# A minibinder against a Caenorhabditis LIM domain protein

The target was a LIM zinc-binding domain-containing protein from Caenorhabditis, possibly one domain of a larger chain. Its site combined loops, short hydrophobic strands and some helical surface.

Target sequence: MSIELINCGGCKKRITEDEVTKDQVVSLLNRIWHKDHISCVYCKLTISDGRFFKSSVDPMRPSCYACHIQTTHPACVGCSLPVIERGLVAFDRLFHIDCFRCAICNRTIPQRKGFYERDLMLYDDVCYMMYIKDAPNPPMRSPMSNN

Starting binder, 80 residues: NNNDDYQRAVKPGTKEWKEVLIMNAKKALLKVLAKGGTSEVLKKAKTEKEIEKELKKLSDAELERILNEAVDKYGIDEQN

Predicted starting complex, target first:
């Protein structure tokens, strides 16, 4: 007769001693789970590597790394991916350093050089003066680092 | 940093696994006691601290047996 432990956090079925000895279970969030029944609270995909974050929406369910990053970090306007490290803030929008680019030439605009903005598009000084400028010309702006 | 809450699942045979078993066995035995039930641990210990102290002396297998007995004999609902 198998000795049953506590119920799986995912499927709610009782965990057996055989499953413990066969390495089919782990513990997380003070519960025991079948390895293949650990799913992310956001995307519902299985968390197969046993690494997780506590979720803010349900303390009894884990979050995978990708969903944790997506929900806890603001997105870059340029690529829509989260900005995890330092980025640049301009006109109340966040950019990766490598996504802070002139809309015409697609070259990176270094923080030190400043930029022009028109209709939520970024321009370096050369492209703005050549293709965008009308009079009067506004002052060039500098982006700020995020914290 | 971004990894402060990043955690690893606890595997059987680790110290952390035993701590999970102790916590659940303690909760289960307190419910057994409230129903007027008994066990080898409850013959020696009646308070939460006494029960925990006795449970810390047990092996993983003994703790697992306590949990299964609580469910099987007393219908204890383990909400973990």
């Amino acid at each position: 007769m198998s000795i049953e432990l506590i119920n799986c956090g995912g499927c709610k079925k009782r965990i057996t001693e055989d499953e413990v000895t066969k390495d089919q279970v782990v513990s997380l969030l003070n519960r025991i789970w079948h390895k293949d029944h650990i799913s992310c609270v956001y995307c519902k995909l299985t968390i197969s590597d046993g690494r997780f974050f506590k979720s803010s929406v349900d303390p009894m369910r884990p979050s995978c790394y990708a969903c944790h990053i997506q929900t806890t970090h603001p997105a870059c306007v340029g690529c829509s991916l989260p900005v995890i490290e330092r980025g640049l803030v301009a006109f109340d929008r966040l950019f990766h350093i490598d996504c802070f680019r002139c809309a015409i030439c697609n070259r990176t605009i270094p923080q030190r050089k400043g930029f022009y903005e028109r209709d939520l598009m970024l321009y370096d000084d050369v492209c703005y003066m050549m293709y965008i400028k009308d009079a009067p010309n506004p002052p060039m702006r500098s982006p700020m680092s995020n914290n | 940093n971004n990894n402060d809450d990043y955690q690893r699942a606890v595997k059987p045979g680790t110290k952390e696994w035993k701590e999970v078993l102790i916590m659940n066995a303690k909760k289960a035995l307190l419910k057994v006691l409230a129903k007027g039930g008994t066990s080898e641990v409850l013959k020696k210990a009646k308070t939460e601290k006494e029960i925990e102290k006795e449970l810390k002396k047990l092996s993983d297998a003994e703790l697992e047996r306590i949990l299964n007995e609580a469910v099987d004999k007393y219908g204890i609902d383990e909400q973990n």

All structures were computed, as was every judgment of whether a swap strengthened, weakened or preserved binding; nothing was measured.

In the starting model, the binder's N-terminal loop formed backbone hydrogen bonds with target Phe52 and Ser27. Binder Trp17, in helix 1, sat against target Val20, Val26, Ser27 and Ile32. In helix 4, binder Leu67 met target Ile6, and binder Asp72 formed a salt bridge with target Arg14.

## Helix 4 opposite target Arg14

The first design changed binder asparagine 3 to methionine and asparagine 68 to methionine. Asn3, in the N-terminal loop, had no consistent partner, while Asn68, in helix 4, grazed target Arg14. Predicted affinity was about the same, and neither swap was kept. Met3 brushed target Phe53 and Met68 lay against target Arg14 and Glu17, but the added contact brought no net benefit.

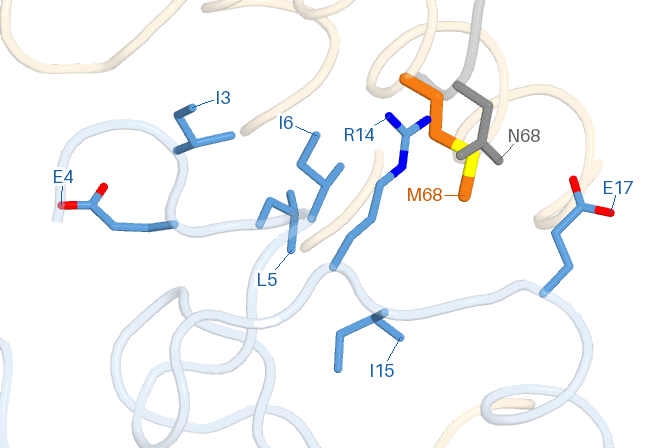
Binder asparagine 68 to methionine, with the old side chain gray, the new one orange and target residues, including Arg14 and Glu17, blue. Each close-up shows one of several predicted models, with close polar atoms joined by dashes; the discussion ignores those that don't recur across predictions.

The same lightly engaged position was next changed alone, asparagine 68 to histidine. The swap was predicted to be harmless, and the starting design stayed the best so far. His68 touched target Ile6 and hydrogen-bonded to target Arg14, a bond that may have been worth little more than those to water it replaced.

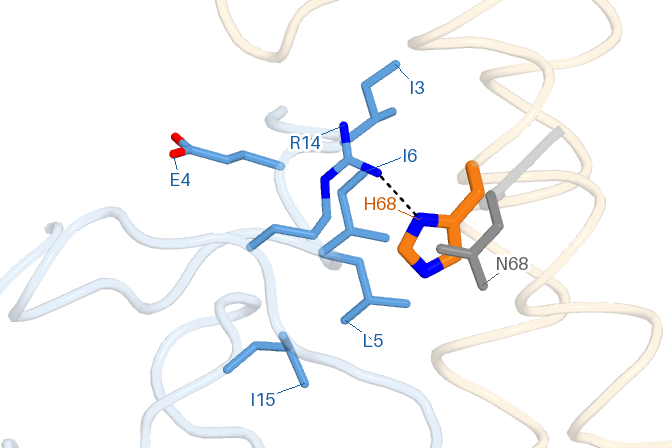
Binder asparagine 68 to histidine, near target Ile6 and Arg14.

## The binder's N-terminal loop

The following design changed binder tyrosine 6 to proline, where the aromatic ring had rested on target Phe53. Predicted binding was far stronger, and this became the best design so far. Pro6 contacted target Arg51 as well as Phe53. Nearby, the backbone of binder Asn3 hydrogen-bonded to target His68, and binder Asp4 engaged target His68 and Ile69. Proline restricts backbone rotation, so it probably held the loop in a shape that suited this surface.

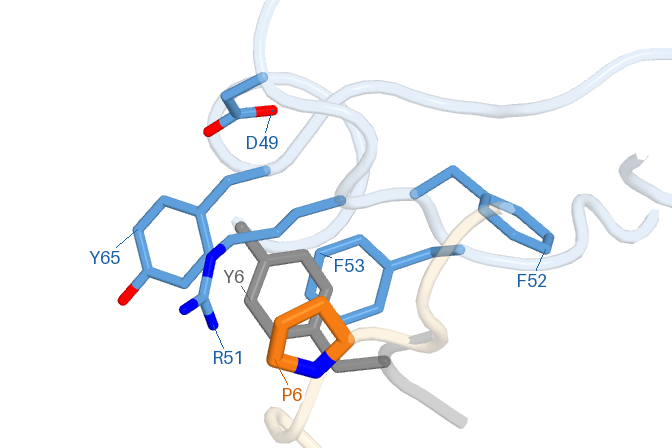
Binder tyrosine 6 to proline, beside target Arg51, Phe52 and Phe53.

With Pro6 in place, binder aspartate 4 to valine was paired with asparagine 68 to arginine. Asp4 had hydrogen-bonded to target His68 and His73 and touched Ile69; Asn68 now hydrogen-bonded to target Arg14. Predicted affinity fell. Val4 merely leaned on target His68, while Arg68 formed a salt bridge with target Glu17 and bonded to the Ile15 backbone but approached the positive Arg14. Lost hydrogen bonds, charge repulsion or both could have been responsible.

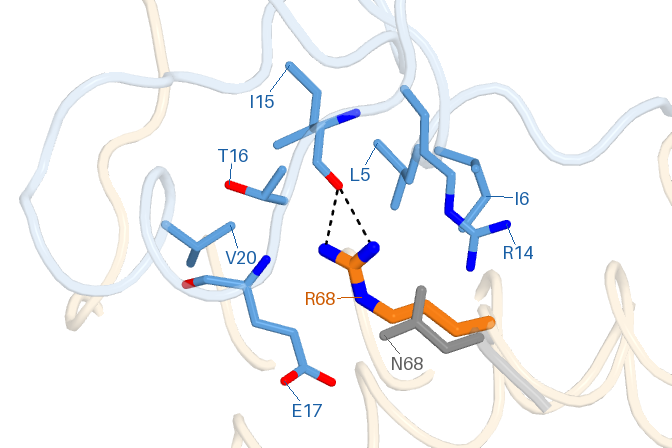
Binder asparagine 68 to arginine, near target Arg14, Ile15 and Glu17.

Another design changed binder aspartate 4 to leucine and glutamine 79 to histidine. Asp4 had bonded to the target histidines, whereas Gln79, in the C-terminal tail, had no lasting contact. Predicted binding was far weaker. The binder could not be placed reliably, so no new contacts could be read. Both designs with a hydrophobic residue at position 4 had lost ground, suggesting a need for polarity, although neither isolated that swap.

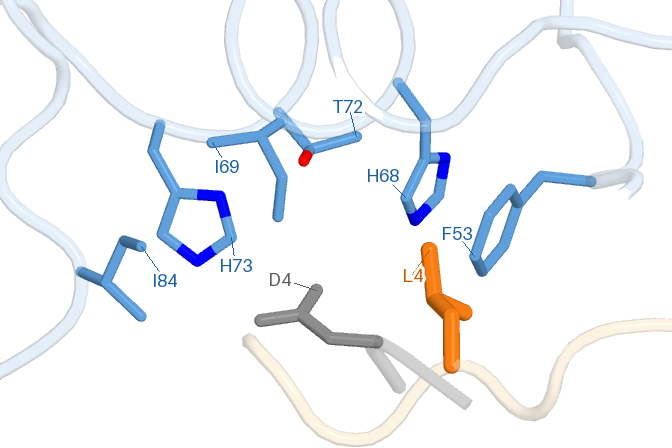
Binder aspartate 4 to leucine, with target His68, Ile69 and His73.

Next came binder glutamine 7 to valine. Gln7 had lain against target Phe52 and Lys54, pairing its backbone with that of Phe52. The swap was predicted to be harmful. Val7 kept the backbone bond and reached target Leu28, Leu29 and Phe53, but the binder shifted, and its Asp4 lost target Ile69 and His73. Better local packing seemed to come at the expense of the neighboring loop.

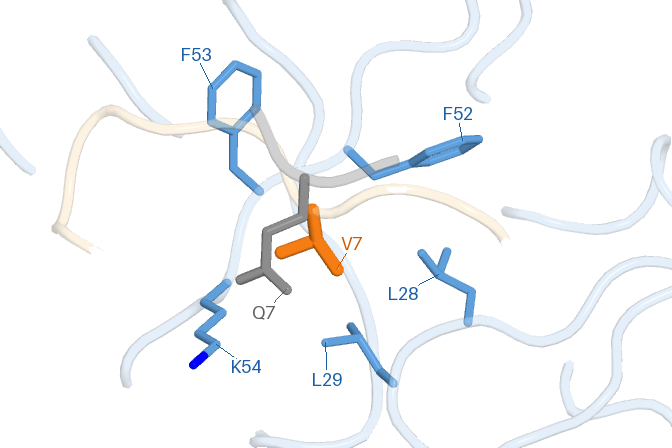
Binder glutamine 7 to valine, among target Leu28, Leu29, Phe52 and Lys54.

## The surfaces around target Glu17 and Phe53

In helix 4, binder glutamate 64 was changed to phenylalanine. Glu64 had sat close to another negative side chain, target Glu17. Predicted affinity rose, and Phe64 joined Pro6 in the best design so far. The ring settled against target Ile15 and Glu17, although binder Leu21 lost touch with target Leu5. The swap probably relieved repulsion while also burying nonpolar surface.

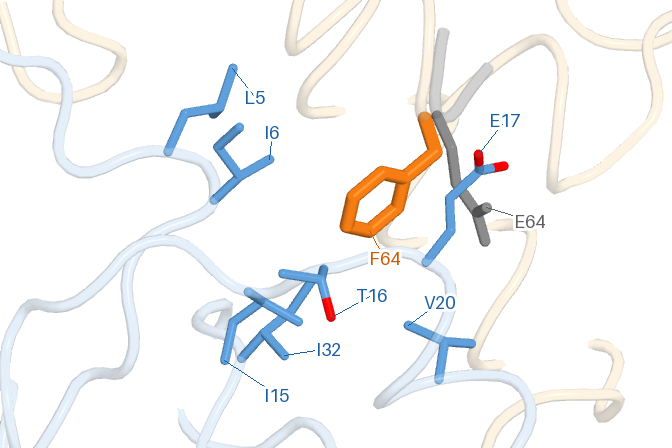
Binder glutamate 64 to phenylalanine, beside target Ile15 and Glu17.

The next design combined binder proline 6 to serine with aspartate 77 to serine. Pro6 had contacted target Arg51 and Phe53, while Asp77 only skimmed target Ile3 and Glu4. Predicted binding weakened. Ser6 retained just Phe53, Ser77 remained peripheral, and binder Asn2 and Asn3 lost contacts with target Thr72, His73 and His68. A more flexible loop was a plausible cause, though the tail swap may have contributed.

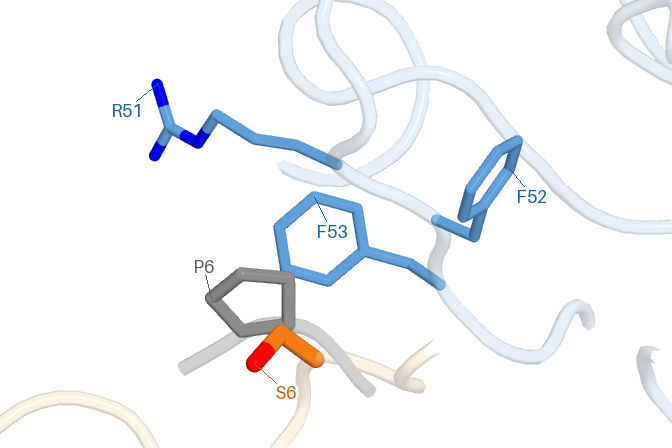
Binder proline 6 to serine, near target Arg51 and Phe53.

Binder proline 6 to valine then altered the same contact with target Arg51 and Phe53 by itself. Predicted affinity was far lower. Like tyrosine and serine, valine met Phe53 without Arg51, and binder Asn3 lacked its bond to target His68. Since valine is nonpolar and similar in size, proline's advantage likely came from its ring and backbone geometry.

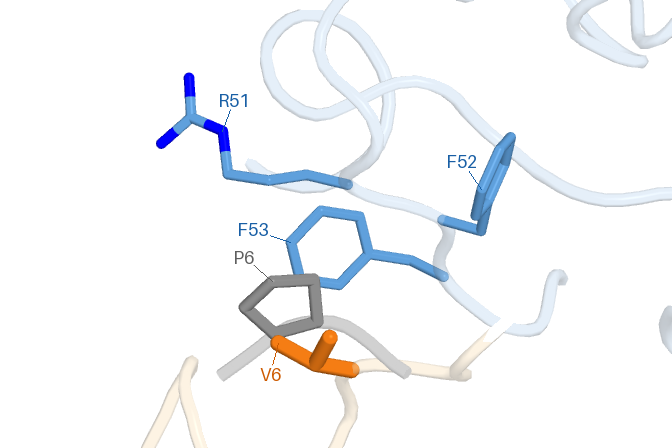
Binder proline 6 to valine, near target Arg51, Phe52 and Phe53.

Binder glutamine 7 to valine was also tried with Phe64 present, where Gln7 had rested on target Phe52. Predicted affinity fell again. Val7 kept the backbone bond and added target Leu28, Leu29, Phe53 and Lys54, yet binder Asn3 lost its bond to target His68 and binder Asp4 left target Ile69. Once more, the swap appeared to unsettle the preceding residues.

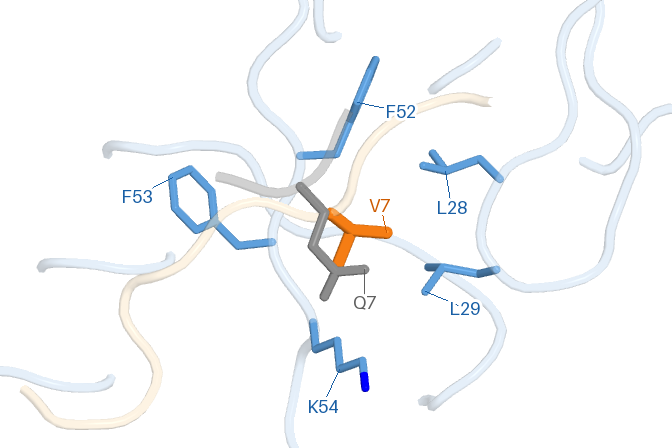
Binder glutamine 7 to valine, with target Leu28, Leu29, Phe52 and Phe53.

Binder phenylalanine 64 to valine came together with glutamate 78 to tyrosine. Phe64 had covered target Ile15 and Glu17, and Glu78 had touched target Glu4. The pair was predicted to be very harmful. Val64 found no stable partner, Tyr78 only grazed target Asn7, and binder Asn24 and Leu67 lost target Leu5. Valine was probably too short to replace the ring, but its effect could not be separated from that of Tyr78.

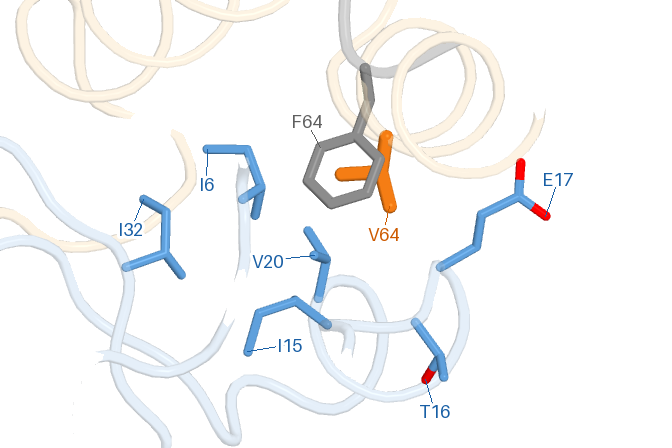
Binder phenylalanine 64 to valine, opposite target Ile15, Glu17 and Val20.

## The binder's ends and the patch at target Leu5

In the tail, binder glutamate 78 to asparagine replaced the residue lying against target Glu4. Predicted binding was essentially unchanged, and the swap was not kept. Asn78 made only glancing contact with target Ser2, Ile3 and Glu4, suggesting that the glutamate had contributed little.

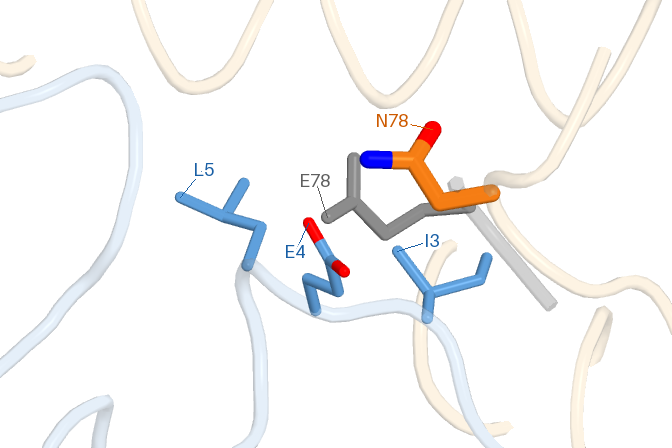
Binder glutamate 78 to asparagine, near target Ile3, Glu4 and Leu5.

At the other end, binder asparagine 2 was changed to serine. Asn2 had hydrogen-bonded to target His73 and the backbone of target Thr72. Predicted affinity held steady, leaving the best design so far as it was. Ser2 had no regular partner, so those bonds appeared dispensable, perhaps because a mobile chain end is about as well satisfied by water.

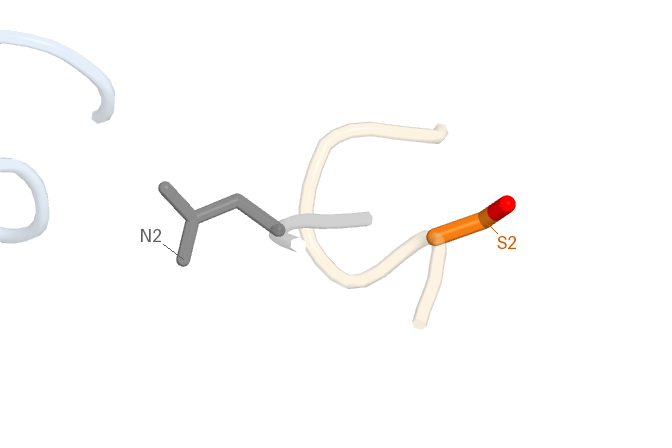
Binder asparagine 2 to serine, with the old binder laid onto the new pose and no target residue near enough to draw.

Binder leucine 67 to isoleucine moved the branch point of a helix 4 side chain that had touched target Leu5 and Ile6. The swap was predicted to be harmless but was not carried forward. Ile67 kept only Ile6, which was apparently enough hydrophobic contact here.

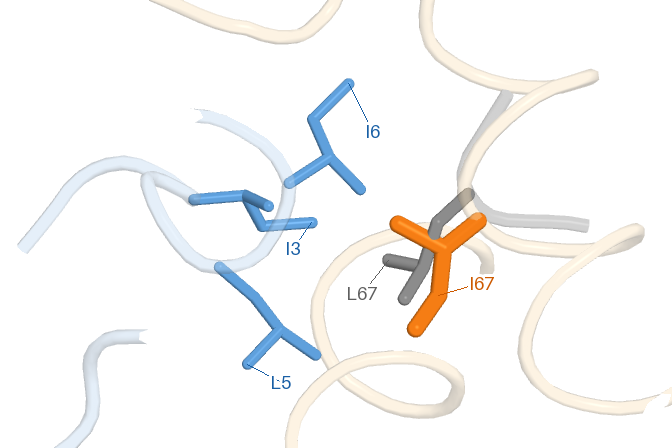
Binder leucine 67 to isoleucine, beside target Leu5 and Ile6.

Another design changed binder asparagine 24 to leucine, in helix 1, and alanine 61 to aspartate, in helix 4. Asn24 had rested on target Leu5, and Ala61 had brushed target Glu17. Predicted affinity was higher, and both swaps entered the best design so far. Leu24 spanned target Leu5 and Ile32, binder Val20 and Met23 reached target Ser27 and Asn30 respectively, and Asp61 stayed marginal. Leucine's fit between hydrophobic neighbors offered a likely explanation, but neither swap was tested alone.

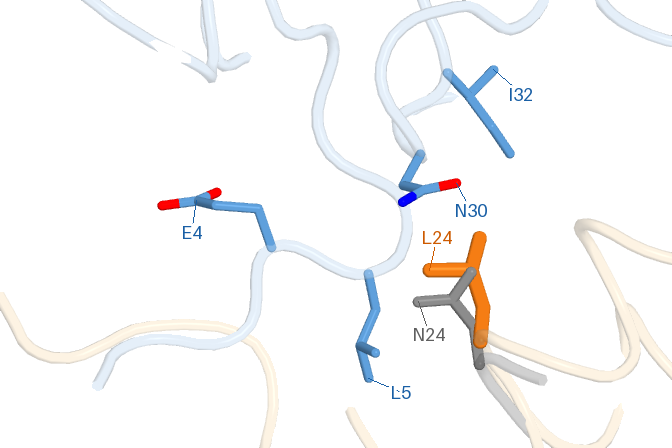
Binder asparagine 24 to leucine, with target Leu5, Asn30 and Ile32.

## Along the target loop from Gly50 to Lys54

On this background, binder glutamine 7 to alanine shortened the side chain that had met target Phe52 and Lys54. Predicted binding was weaker. Ala7 kept the backbone bond and touched target Leu29 and Phe52, but no longer Lys54. As valine had also fallen short despite reaching Lys54, glutamine's advantage may have lain in the loop shape it supported.

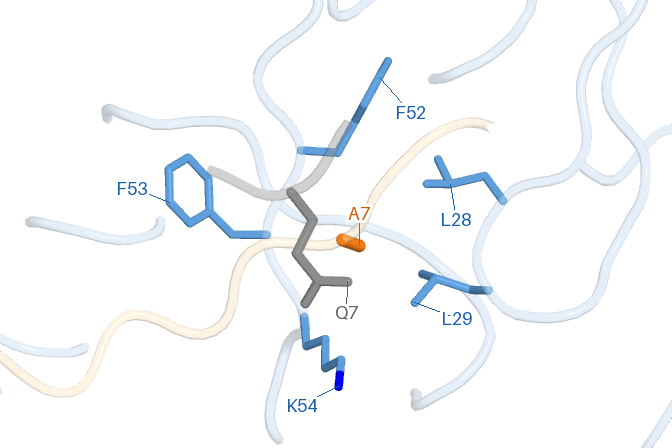
Binder glutamine 7 to alanine, near target Leu29, Phe52 and Lys54.

Binder alanine 9 to glutamine followed. Ala9 had nestled against target Val26 and Gly50, sharing a backbone hydrogen bond with Gly50. Predicted affinity fell. Gln9 contacted target Val26 and Phe52, but the Gly50 bond was gone. The longer side chain probably kept the backbones from approaching closely.

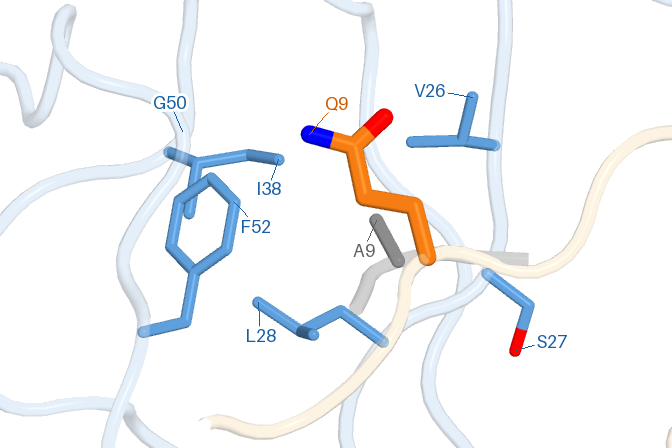
Binder alanine 9 to glutamine, among target Val26, Gly50 and Phe52.

Binder alanine 9 to histidine was combined with aspartate 77 to tyrosine. Ala9 had sat against target Val26 and Gly50, while Asp77 had skimmed the target's N-terminal residues. Predicted binding was much weaker. His9 touched target Val26, Leu28 and Phe52 but lost the Gly50 bond, and Tyr77 scarcely reached target Leu5. Crowding at position 9 again fitted the result, though Tyr77 could have added to the loss.

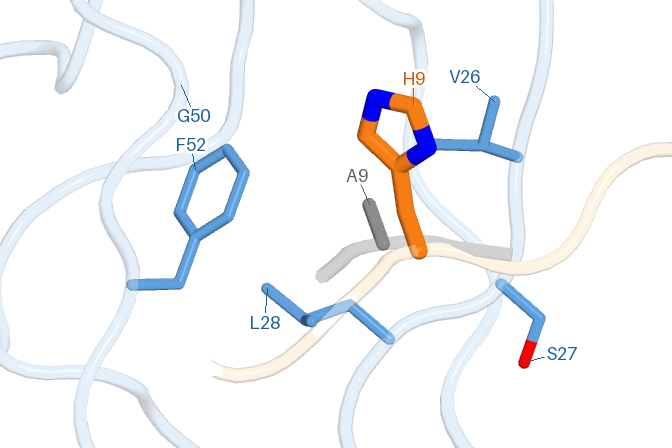
Binder alanine 9 to histidine, among target Val26, Leu28, Gly50 and Phe52.

Binder aspartate 5 to glycine was paired with aspartate 61 to valine. The aspartates had made only faint contact with target Phe53 and Glu17, respectively. Predicted affinity was lower. Their replacements were just as loosely engaged, so direct contacts did not explain the result. Binder Asn3 lost its bond to target His68, hinting that glycine loosened the loop, but Val61 could also have mattered.

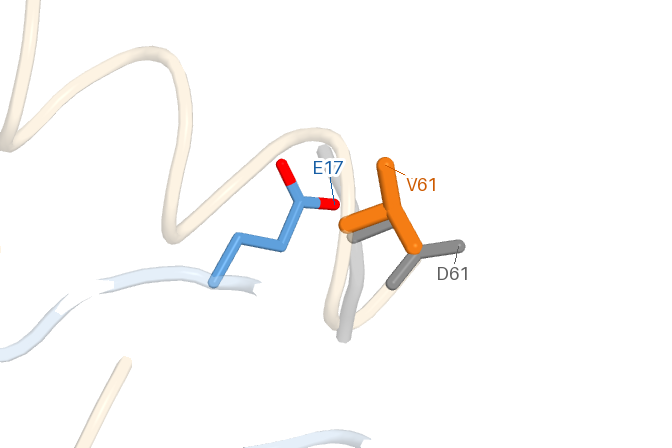
Binder aspartate 61 to valine, near target Glu17.

## The whole interface

The best design overall carried tyrosine 6 to proline, asparagine 24 to leucine, alanine 61 to aspartate and glutamate 64 to phenylalanine. Its predicted binding was far stronger than that of the start, and its interface was modelled with confidence.

Final binder sequence: NNNDDPQRAVKPGTKEWKEVLIMLAKKALLKVLAKGGTSEVLKKAKTEKEIEKELKKLSDDELFRILNEAVDKYGIDEQN

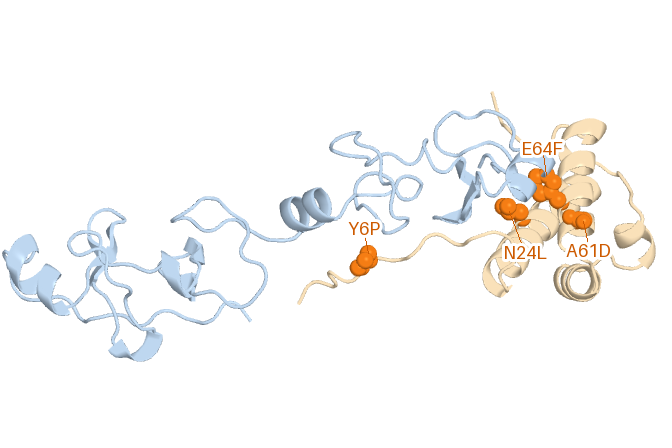
The whole final complex, with the target pale blue, the binder pale orange and side chains that differ from the start as orange spheres.

In the binder's N-terminal loop, the predictions favored a rigid Pro6 against target Arg51 and Phe53, Gln7 along target Phe52, and a small Ala9 allowing backbone pairing with target Gly50. Less directly, they supported a hydrogen-bonding Asp4 beside target His68 and His73.

On the helices, they favored a large aromatic Phe64 over target Ile15 and Glu17, and a hydrophobic Leu24 against target Leu5 and Ile32, the latter tested only alongside Asp61. Either leucine or isoleucine served at binder position 67. Binder Trp17 and the salt bridge from Asp72 to target Arg14 were present at both start and finish but were never varied.

The predictions argued against replacing binder Pro6 or Gln7, enlarging position 9, or placing glutamate at 64, and probably against a hydrophobic residue at 4 or a short one at 64. Binder positions 2, 68 and 78 tolerated some change. Extra contacts alone did not ensure higher predicted affinity, particularly when they came with a disturbed N-terminal loop.